Minibinder design against a clostridial eL8/eL30/eS12/Gadd45 domain protein

The binder covers a surface made of a helix, the neighboring strand and the C-terminal end of its target, a ribosomal protein eL8/eL30/eS12/Gadd45 domain-containing protein from Clostridia. The structures here are models, and every effect on binding is a prediction drawn from them, not a measurement.

Target sequence: MNNKDKVLSMLGFAQKAGKLVSGESAVKAVYKKGQIYLLILADDFGENRKKFWSHIAAEDNIPVIVVSSKKELGVAVGLSPRALLGITDKQMAIAIEKYMQ

Starting binder, 77 residues: DLLKKMLSRNLVLEREINGEKIKIQIVKTSKGTYEMFIFKTKKGKKTSEMYNIDEKIVKEIIDYARKNPDIKLRVLQ

Modelled complex:
């Protein structure tokens, strides 16, 4: 099983466990509370949007990964296409990043 | 080893020379490649660039940063 499939499976689990928020508005709100431990960008997220989120994450030392498409991310979490996900649990974020190795 | 840890994590490289601030962020993709973001600020002017790069280039960037004390290299946890 490749790294993408492992991460997508973990995202589904994180969503069901209530440890994931999706979409820019929800991520922004939770990010402001200091409750985001990993950001996930879709491959096909717009370049300017990737730059925006990567910049603020780098300033705040929050890790970022790029995973799959909006369509596949949406399917993984049982929703319509999603360009941006935020992991709200530290241990879950660590586990997801480990699968990117 | 240290190199494997650096290649598996986000890297942030920063320097400031002659009033220009440069920050480079390298993030891993699920395709086994990396996206590199370059943020520059000089006299209030800001620019940004994004590139898709492979592991070979990331290794070269790490090597260059380690040999240059003006560059602050961080690994995001």

The binder's second strand pairs with the target strand at Val66, while side chains from its sheet lie across the target helix from Glu47 to Glu59. Each design changes the binder and is compared with the baseline, the best design up to that point, which is initially the starting sequence.

Design 1. Ser48Tyr with Gln77Arg is predicted to destabilize the complex severely. In the baseline, Ser48 on the fourth strand rests against target Lys51 and hydrogen bonds to it through the backbone, while Gln77 only grazes the target. The variant cannot be placed reliably. Tyrosine may be too bulky here, but the two changes cannot be separated.

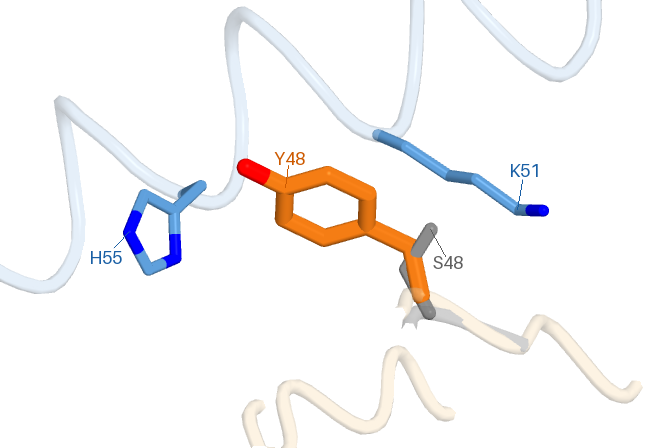
Ser48Tyr near target Lys51 and His55, overlaid on the baseline pose, with the old side chain gray, the new one orange and target residues blue. The close-ups each come from a single predicted structure, whose polar contacts are dashed; only those that persist from model to model count as bonds in the text.

Design 2. Phe39Tyr with Arg74Ser is computed to be unfavorable. On the third strand, Tyr39 gains hydrogen bonds to the backbone of target Lys51 and His55 but gives up the phenylalanine's contact with Ser54. On the fifth, Arg74 hydrogen bonds to target Asn61 and the Ala58 backbone, whereas serine makes no lasting contact. Losing that reach may outweigh anything tyrosine adds.

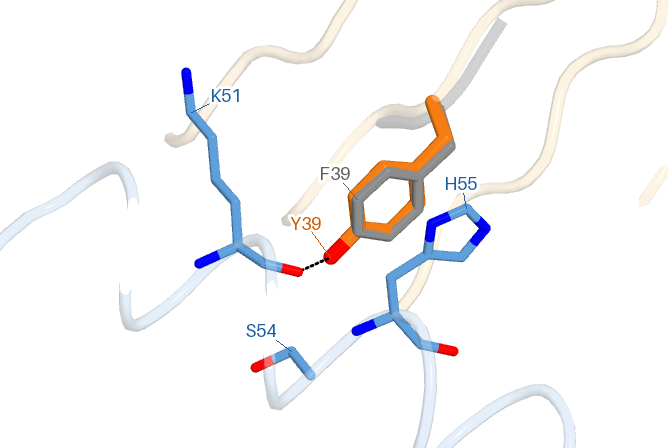
Phe39Tyr beside target Lys51, Ser54 and His55.

Design 3. Gln25Asn with Ser30Phe is predicted to impair binding. Asn25, on the second strand, hydrogen bonds to target Ser54 and keeps the contact with Ala58. In the following loop, Phe30 reaches target Asn3 and Val7 but loses the serine's hydrogen bonds to the Val66 and Ser68 backbone. Binder Lys23 also loses its salt bridge to target Glu59. Disturbed pairing at the strand edge is a plausible cause.

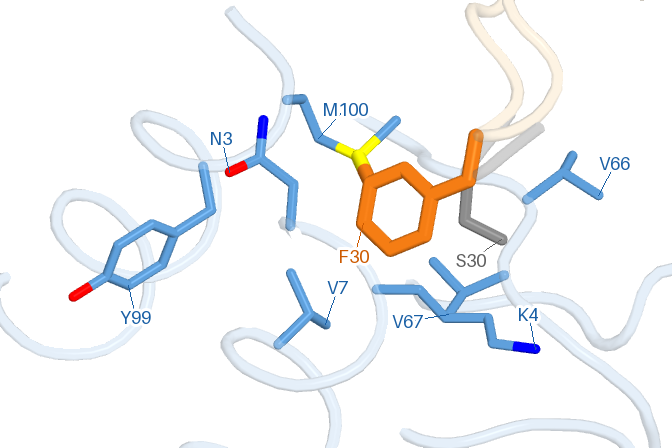
Ser30Phe among target Asn3, Lys4, Val7, Val66, Val67 and Met100.

Design 4. Asn10Ile is computed to be strongly unfavorable. The loop residue Asn10 sits against target Pro63 and Val64 and hydrogen bonds to the Val64 backbone. With isoleucine, no dependable binding arrangement emerges. Although the neighbors are nonpolar, the exposed backbone probably needs a polar partner.

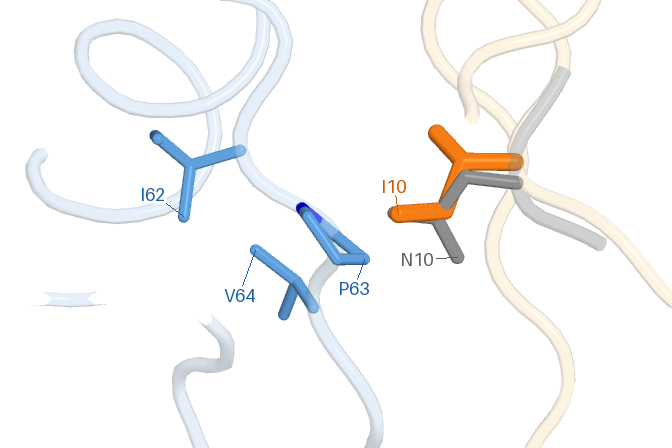
Asn10Ile beside target Ile62, Pro63 and Val64.

Design 5. Together, Lys28Asn and Phe37Tyr are predicted to impair binding severely. Lys28 pairs with the backbone of target Val66 and both touches and hydrogen bonds to Met100. Phe37, on the third strand, covers target Lys50, Lys51 and Ser54. The variant's position is uncertain. Asparagine's weak preference for strands or a poorly accommodated tyrosine hydroxyl could be responsible.

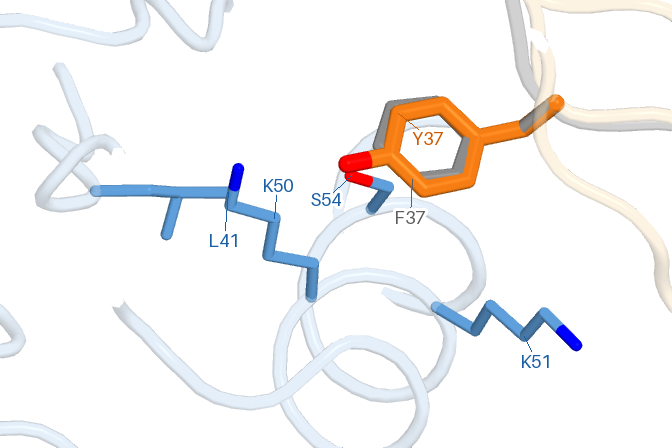
Phe37Tyr near target Leu41, Lys50, Lys51 and Ser54, overlaid on the baseline pose.

Design 6. Lys28Leu with Phe37Leu is predicted to stabilize the complex. Leu28 keeps the pairing with target Val66 and the contact with Met100, though not the hydrogen bond to the Met100 backbone. A nonpolar side chain plausibly suits that methionine. Leu37 still touches target Lys51 and Ser54 but no longer Lys50, and binder Lys23 gains a hydrogen bond to target His55. This design becomes the baseline.

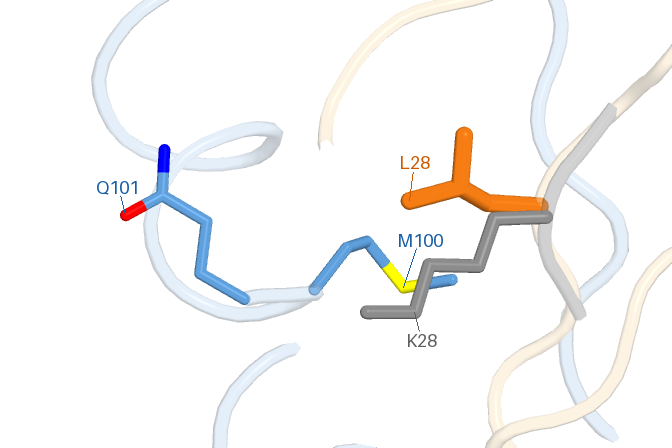
Lys28Leu beside target Met100 and Gln101.

Design 7. Leu37Phe leaves predicted binding about the same. The ring regains target Lys50, while binder Lys23 loses target His55. Because this design differs from the start only by Lys28Leu, that change appears to account for the gain in design 6. The baseline retains Leu37.

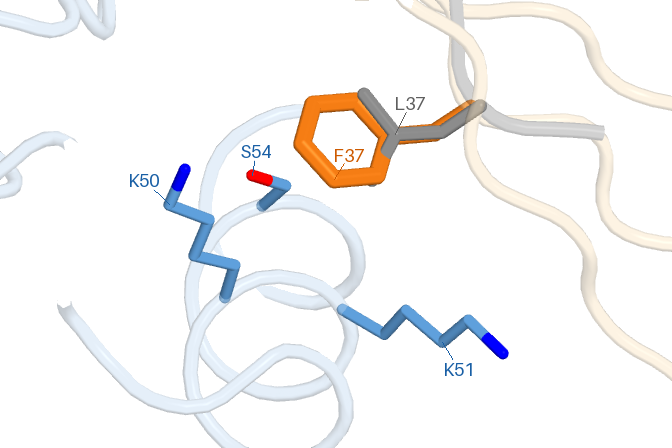
Leu37Phe against target Lys50, Lys51 and Ser54.

Design 8. Gln25His is computed to be favorable. In this baseline, glutamine touches target Ser54 and Ala58 and hydrogen bonds to the Ser54 backbone. Histidine keeps these interactions, adds a hydrogen bond to the Ser54 side chain and reaches Val64. Binder Val12 also meets target Ala58. A compact polar group seems to fit between the target's helix and strand, and His25 joins the baseline.

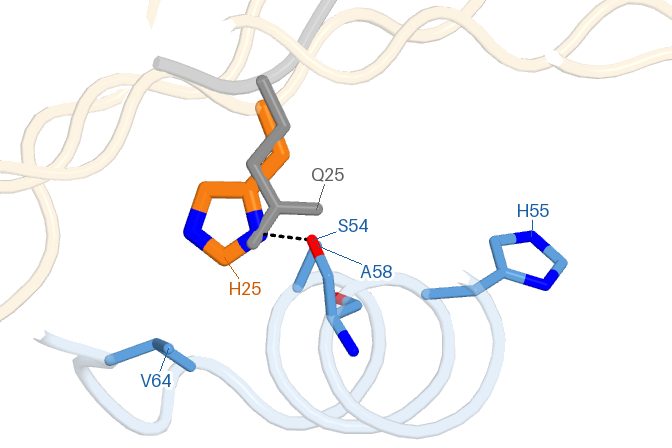
Gln25His among target Ser54, His55, Ala58 and Val64.

Design 9. Ser8Thr with Glu35Arg is predicted to destabilize the complex greatly. Thr8, in the binder's helix, touches target Gln101 as serine does. On the third strand, Glu35 forms a salt bridge with target Lys50 and touches Val66, despite lying near the acidic Asp43. Arginine bridges to Asp43 instead, leaves Val66 and brings positive charge close to Lys50. Binder His25 also loosens from target Ser54. Pairing with Lys50 seems the more valuable option.

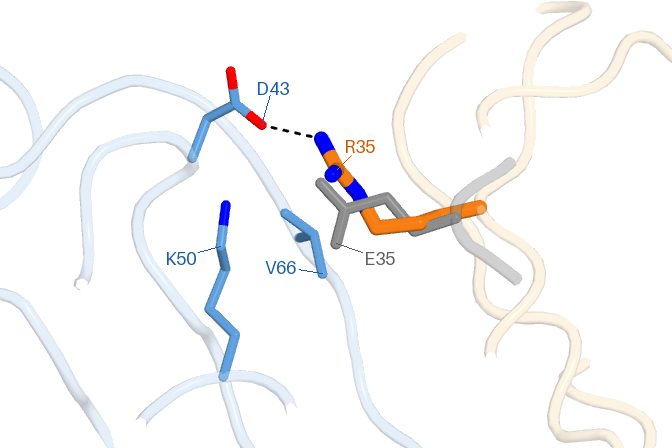
Glu35Arg near target Asp43, Lys50 and Val66.

Design 10. Ser48Ile with Leu76Arg is computed to be highly unfavorable. Ser48 now hydrogen bonds to target Lys51 through its side chain as well as its backbone, and Leu76, near the binder's C-terminus, leans on target Asn61. The model gives no trustworthy placement for the variant. Isoleucine removes the hydroxyl and adds bulk, but the new charge at 76 may also contribute.

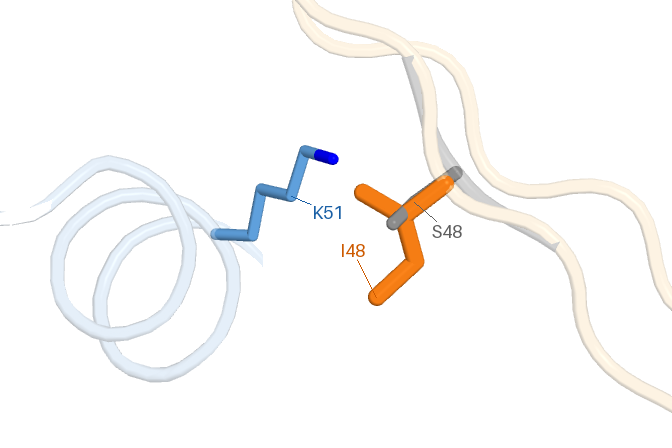
Ser48Ile beside target Lys51, overlaid on the baseline pose.

Design 11. Asn10Asp is predicted to impair binding sharply. Aspartate has nearly the shape of the asparagine lying against target Pro63 and Val64, yet the complex no longer models convincingly. It carries a charge and cannot donate a hydrogen bond, suggesting that the Val64 backbone needs a donor and not merely a polar neighbor.

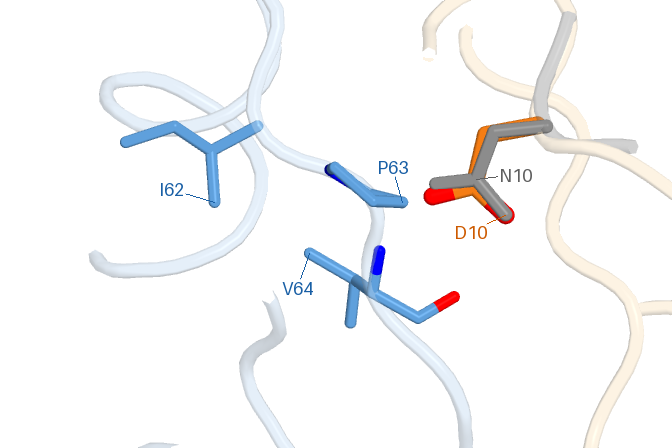
Asn10Asp near target Ile62, Pro63 and Val64, overlaid on the baseline pose.

Design 12. A large destabilization of the complex is predicted for Asn10Gly with Lys23Arg. Glycine removes the side chain that meets target Pro63 and Val64, while arginine keeps the charge that Lys23, on the second strand, offers target Glu59. The variant has no well-defined placement. Designs 4 and 11 make the loss of Asn10 the likelier cause.

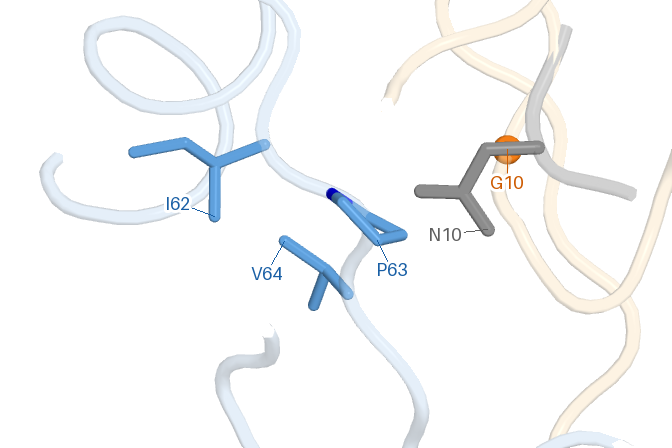
Asn10Gly near target Ile62, Pro63 and Val64, overlaid on the baseline pose.

Design 13. Glu35Ala with Phe39Leu is computed to be very unfavorable. Alanine gives up the salt bridge to target Lys50 and the contact with Val66. Leu39 touches only target His55, where phenylalanine also spans Lys51 and Ser54. Binder Leu37 loses target Lys51 as well. Both changes thin the coverage of the helix, and their shares are unknown.

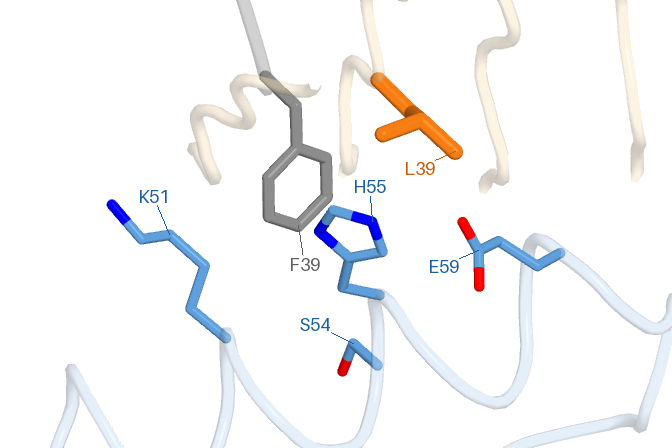
Phe39Leu near target Lys51, Ser54, His55 and Glu59.

Design 14. Leu37Ser with Glu49Trp is predicted to impair binding greatly. Leu37 lies against target Lys51 and Ser54, whereas Glu49, on the fourth strand, only brushes Lys51. No reliable complex is obtained. Serine probably offers too little nonpolar surface where leucine and phenylalanine both serve, although the large tryptophan could also interfere.

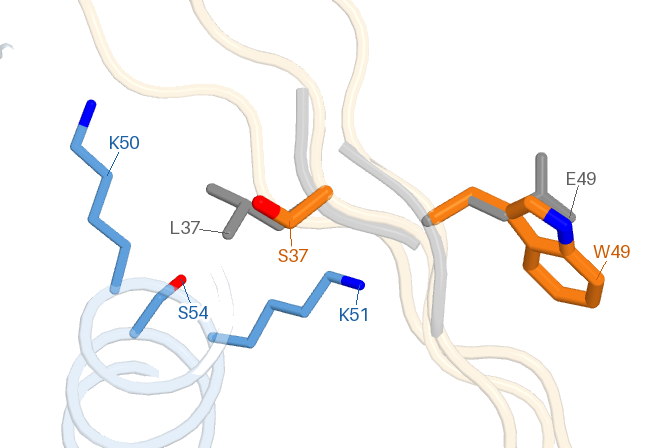
Glu49Trp and Leu37Ser near target Lys50, Lys51 and Ser54, overlaid on the baseline pose.

Design 15. Ser48Val with Met50Leu is predicted to destabilize the complex substantially. Valine cannot make the hydroxyl's hydrogen bond to target Lys51, and branched leucine replaces a flexible methionine lying along target Glu47 and Lys50. The binder's placement is again unresolved. Every larger residue tried at 48 has fared poorly, though always alongside another change.

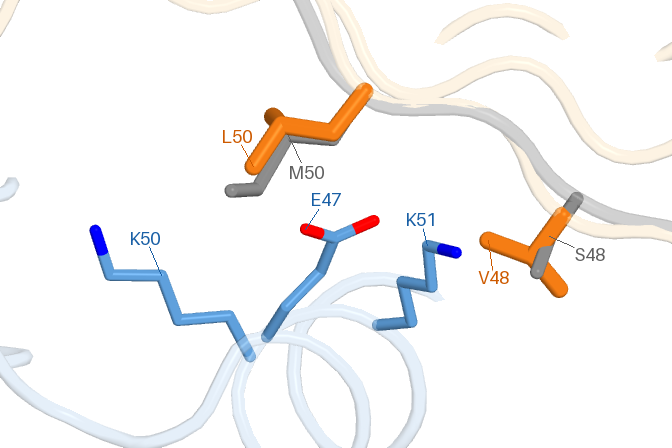
Met50Leu and Ser48Val near target Glu47, Lys50 and Lys51, overlaid on the baseline pose.

Design 16. His25Asn with Leu37Phe is predicted to improve binding. Asn25 keeps the hydrogen bonds to target Ser54 and the contact with Ala58, but no longer reaches Val64. Phe37 regains target Lys50, and binder Leu76 picks up target Pro63, while the salt bridge from binder Lys23 disappears. Leu37Phe alone is neutral in design 7, which points to Asn25 or the combination, and casts suspicion on Phe30 in design 3. The contacts do not clearly explain the gain. Both changes enter the baseline.

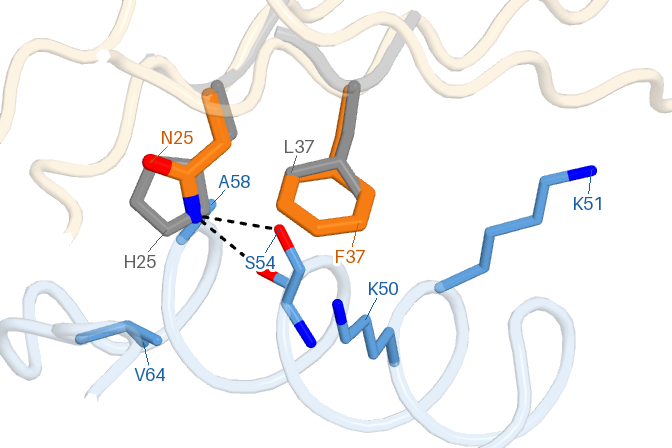
His25Asn and Leu37Phe with target Lys50, Lys51, Ser54, Ala58 and Val64.

Design 17. Val27Ile with Glu35Met is computed to be unfavorable. The binder shifts on the target. On the second strand, Ile27 keeps target Val64 but trades Ile65 for Ser54. Met35 moves to target Lys51 and Ser54, leaving Val66 and the Lys50 salt bridge, and binder Asn25 loses its hydrogen bonds to target Ser54. Either added bulk or lost charge could cause the shift.

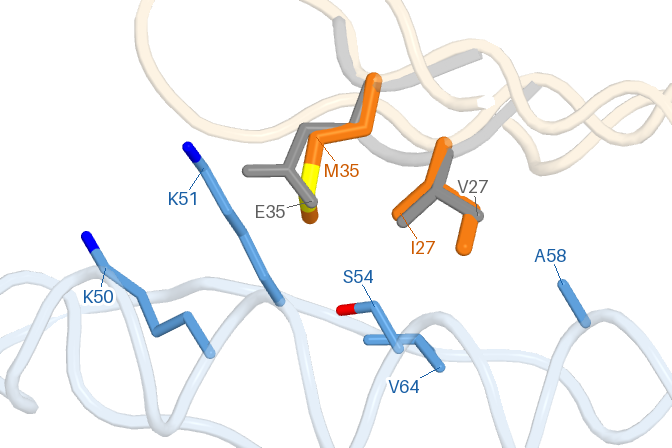
Glu35Met and Val27Ile near target Lys50, Lys51, Ser54, Ala58 and Val64, with the old binder overlaid on the new pose.

Design 18. Leu28Lys with Glu49Asp is predicted to impair binding. Lysine recovers the hydrogen bond to the target Met100 backbone, but binder Val12 and Asn25 lose target Ala58, and binder Val27 loses target Ile65. Asp49, like glutamate, hardly meets target Lys51. The change at 28 is not isolated here, but the result agrees with the earlier preference for leucine.

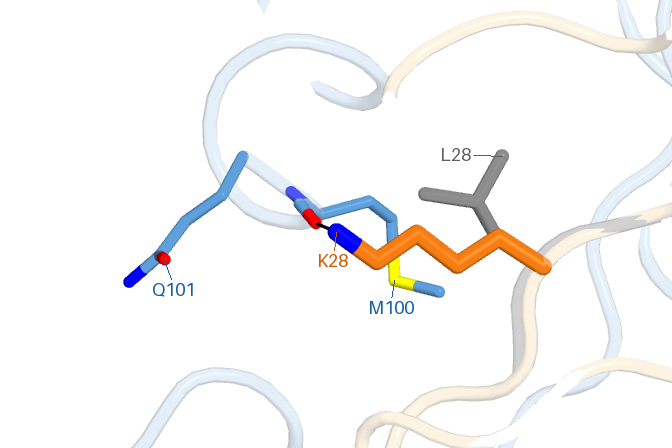
Leu28Lys beside target Met100 and Gln101.

The best design overall is design 16, which differs from the start by Gln25Asn and Lys28Leu. It is predicted to bind much better than the start, and its interface is modeled with confidence.

Final binder sequence: DLLKKMLSRNLVLEREINGEKIKINIVLTSKGTYEMFIFKTKKGKKTSEMYNIDEKIVKEIIDYARKNPDIKLRVLQ

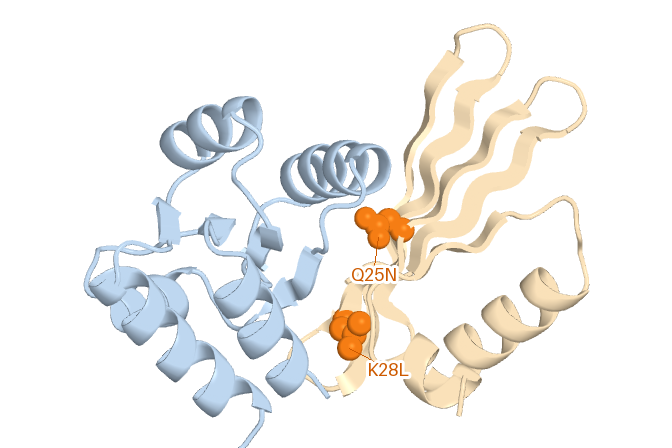
The final complex, with the target pale blue, the binder pale orange and the side chains that differ from the start as orange spheres.

Along the target strand, the predictions favor preserving backbone pairing with Val66 through binder positions 28 and 30. They prefer nonpolar leucine at 28 against target Met100, with small Ser30 and Val27 on either side. Binder Asn10 has the clearest requirement, apparently an amide that donates to the target Val64 backbone, since isoleucine and aspartate each fare very poorly on their own.

Over the target helix, they favor a compact polar residue at binder position 25, asparagine or histidine, hydrogen bonding to target Ser54. Position 37 takes phenylalanine or leucine, and Phe39 extends that nonpolar cover to target His55. Binder Glu35 supplies a negative charge for target Lys50, Ser48 stays small beside target Lys51, and Arg74 reaches target Ala58 and Asn61.

The predictions argue against replacing Asn10, removing or reversing the charge at 35, adding bulk at 30 or 48, and making 37 more polar. Apart from the warning about Asn10, these rest on paired changes and are correspondingly less certain.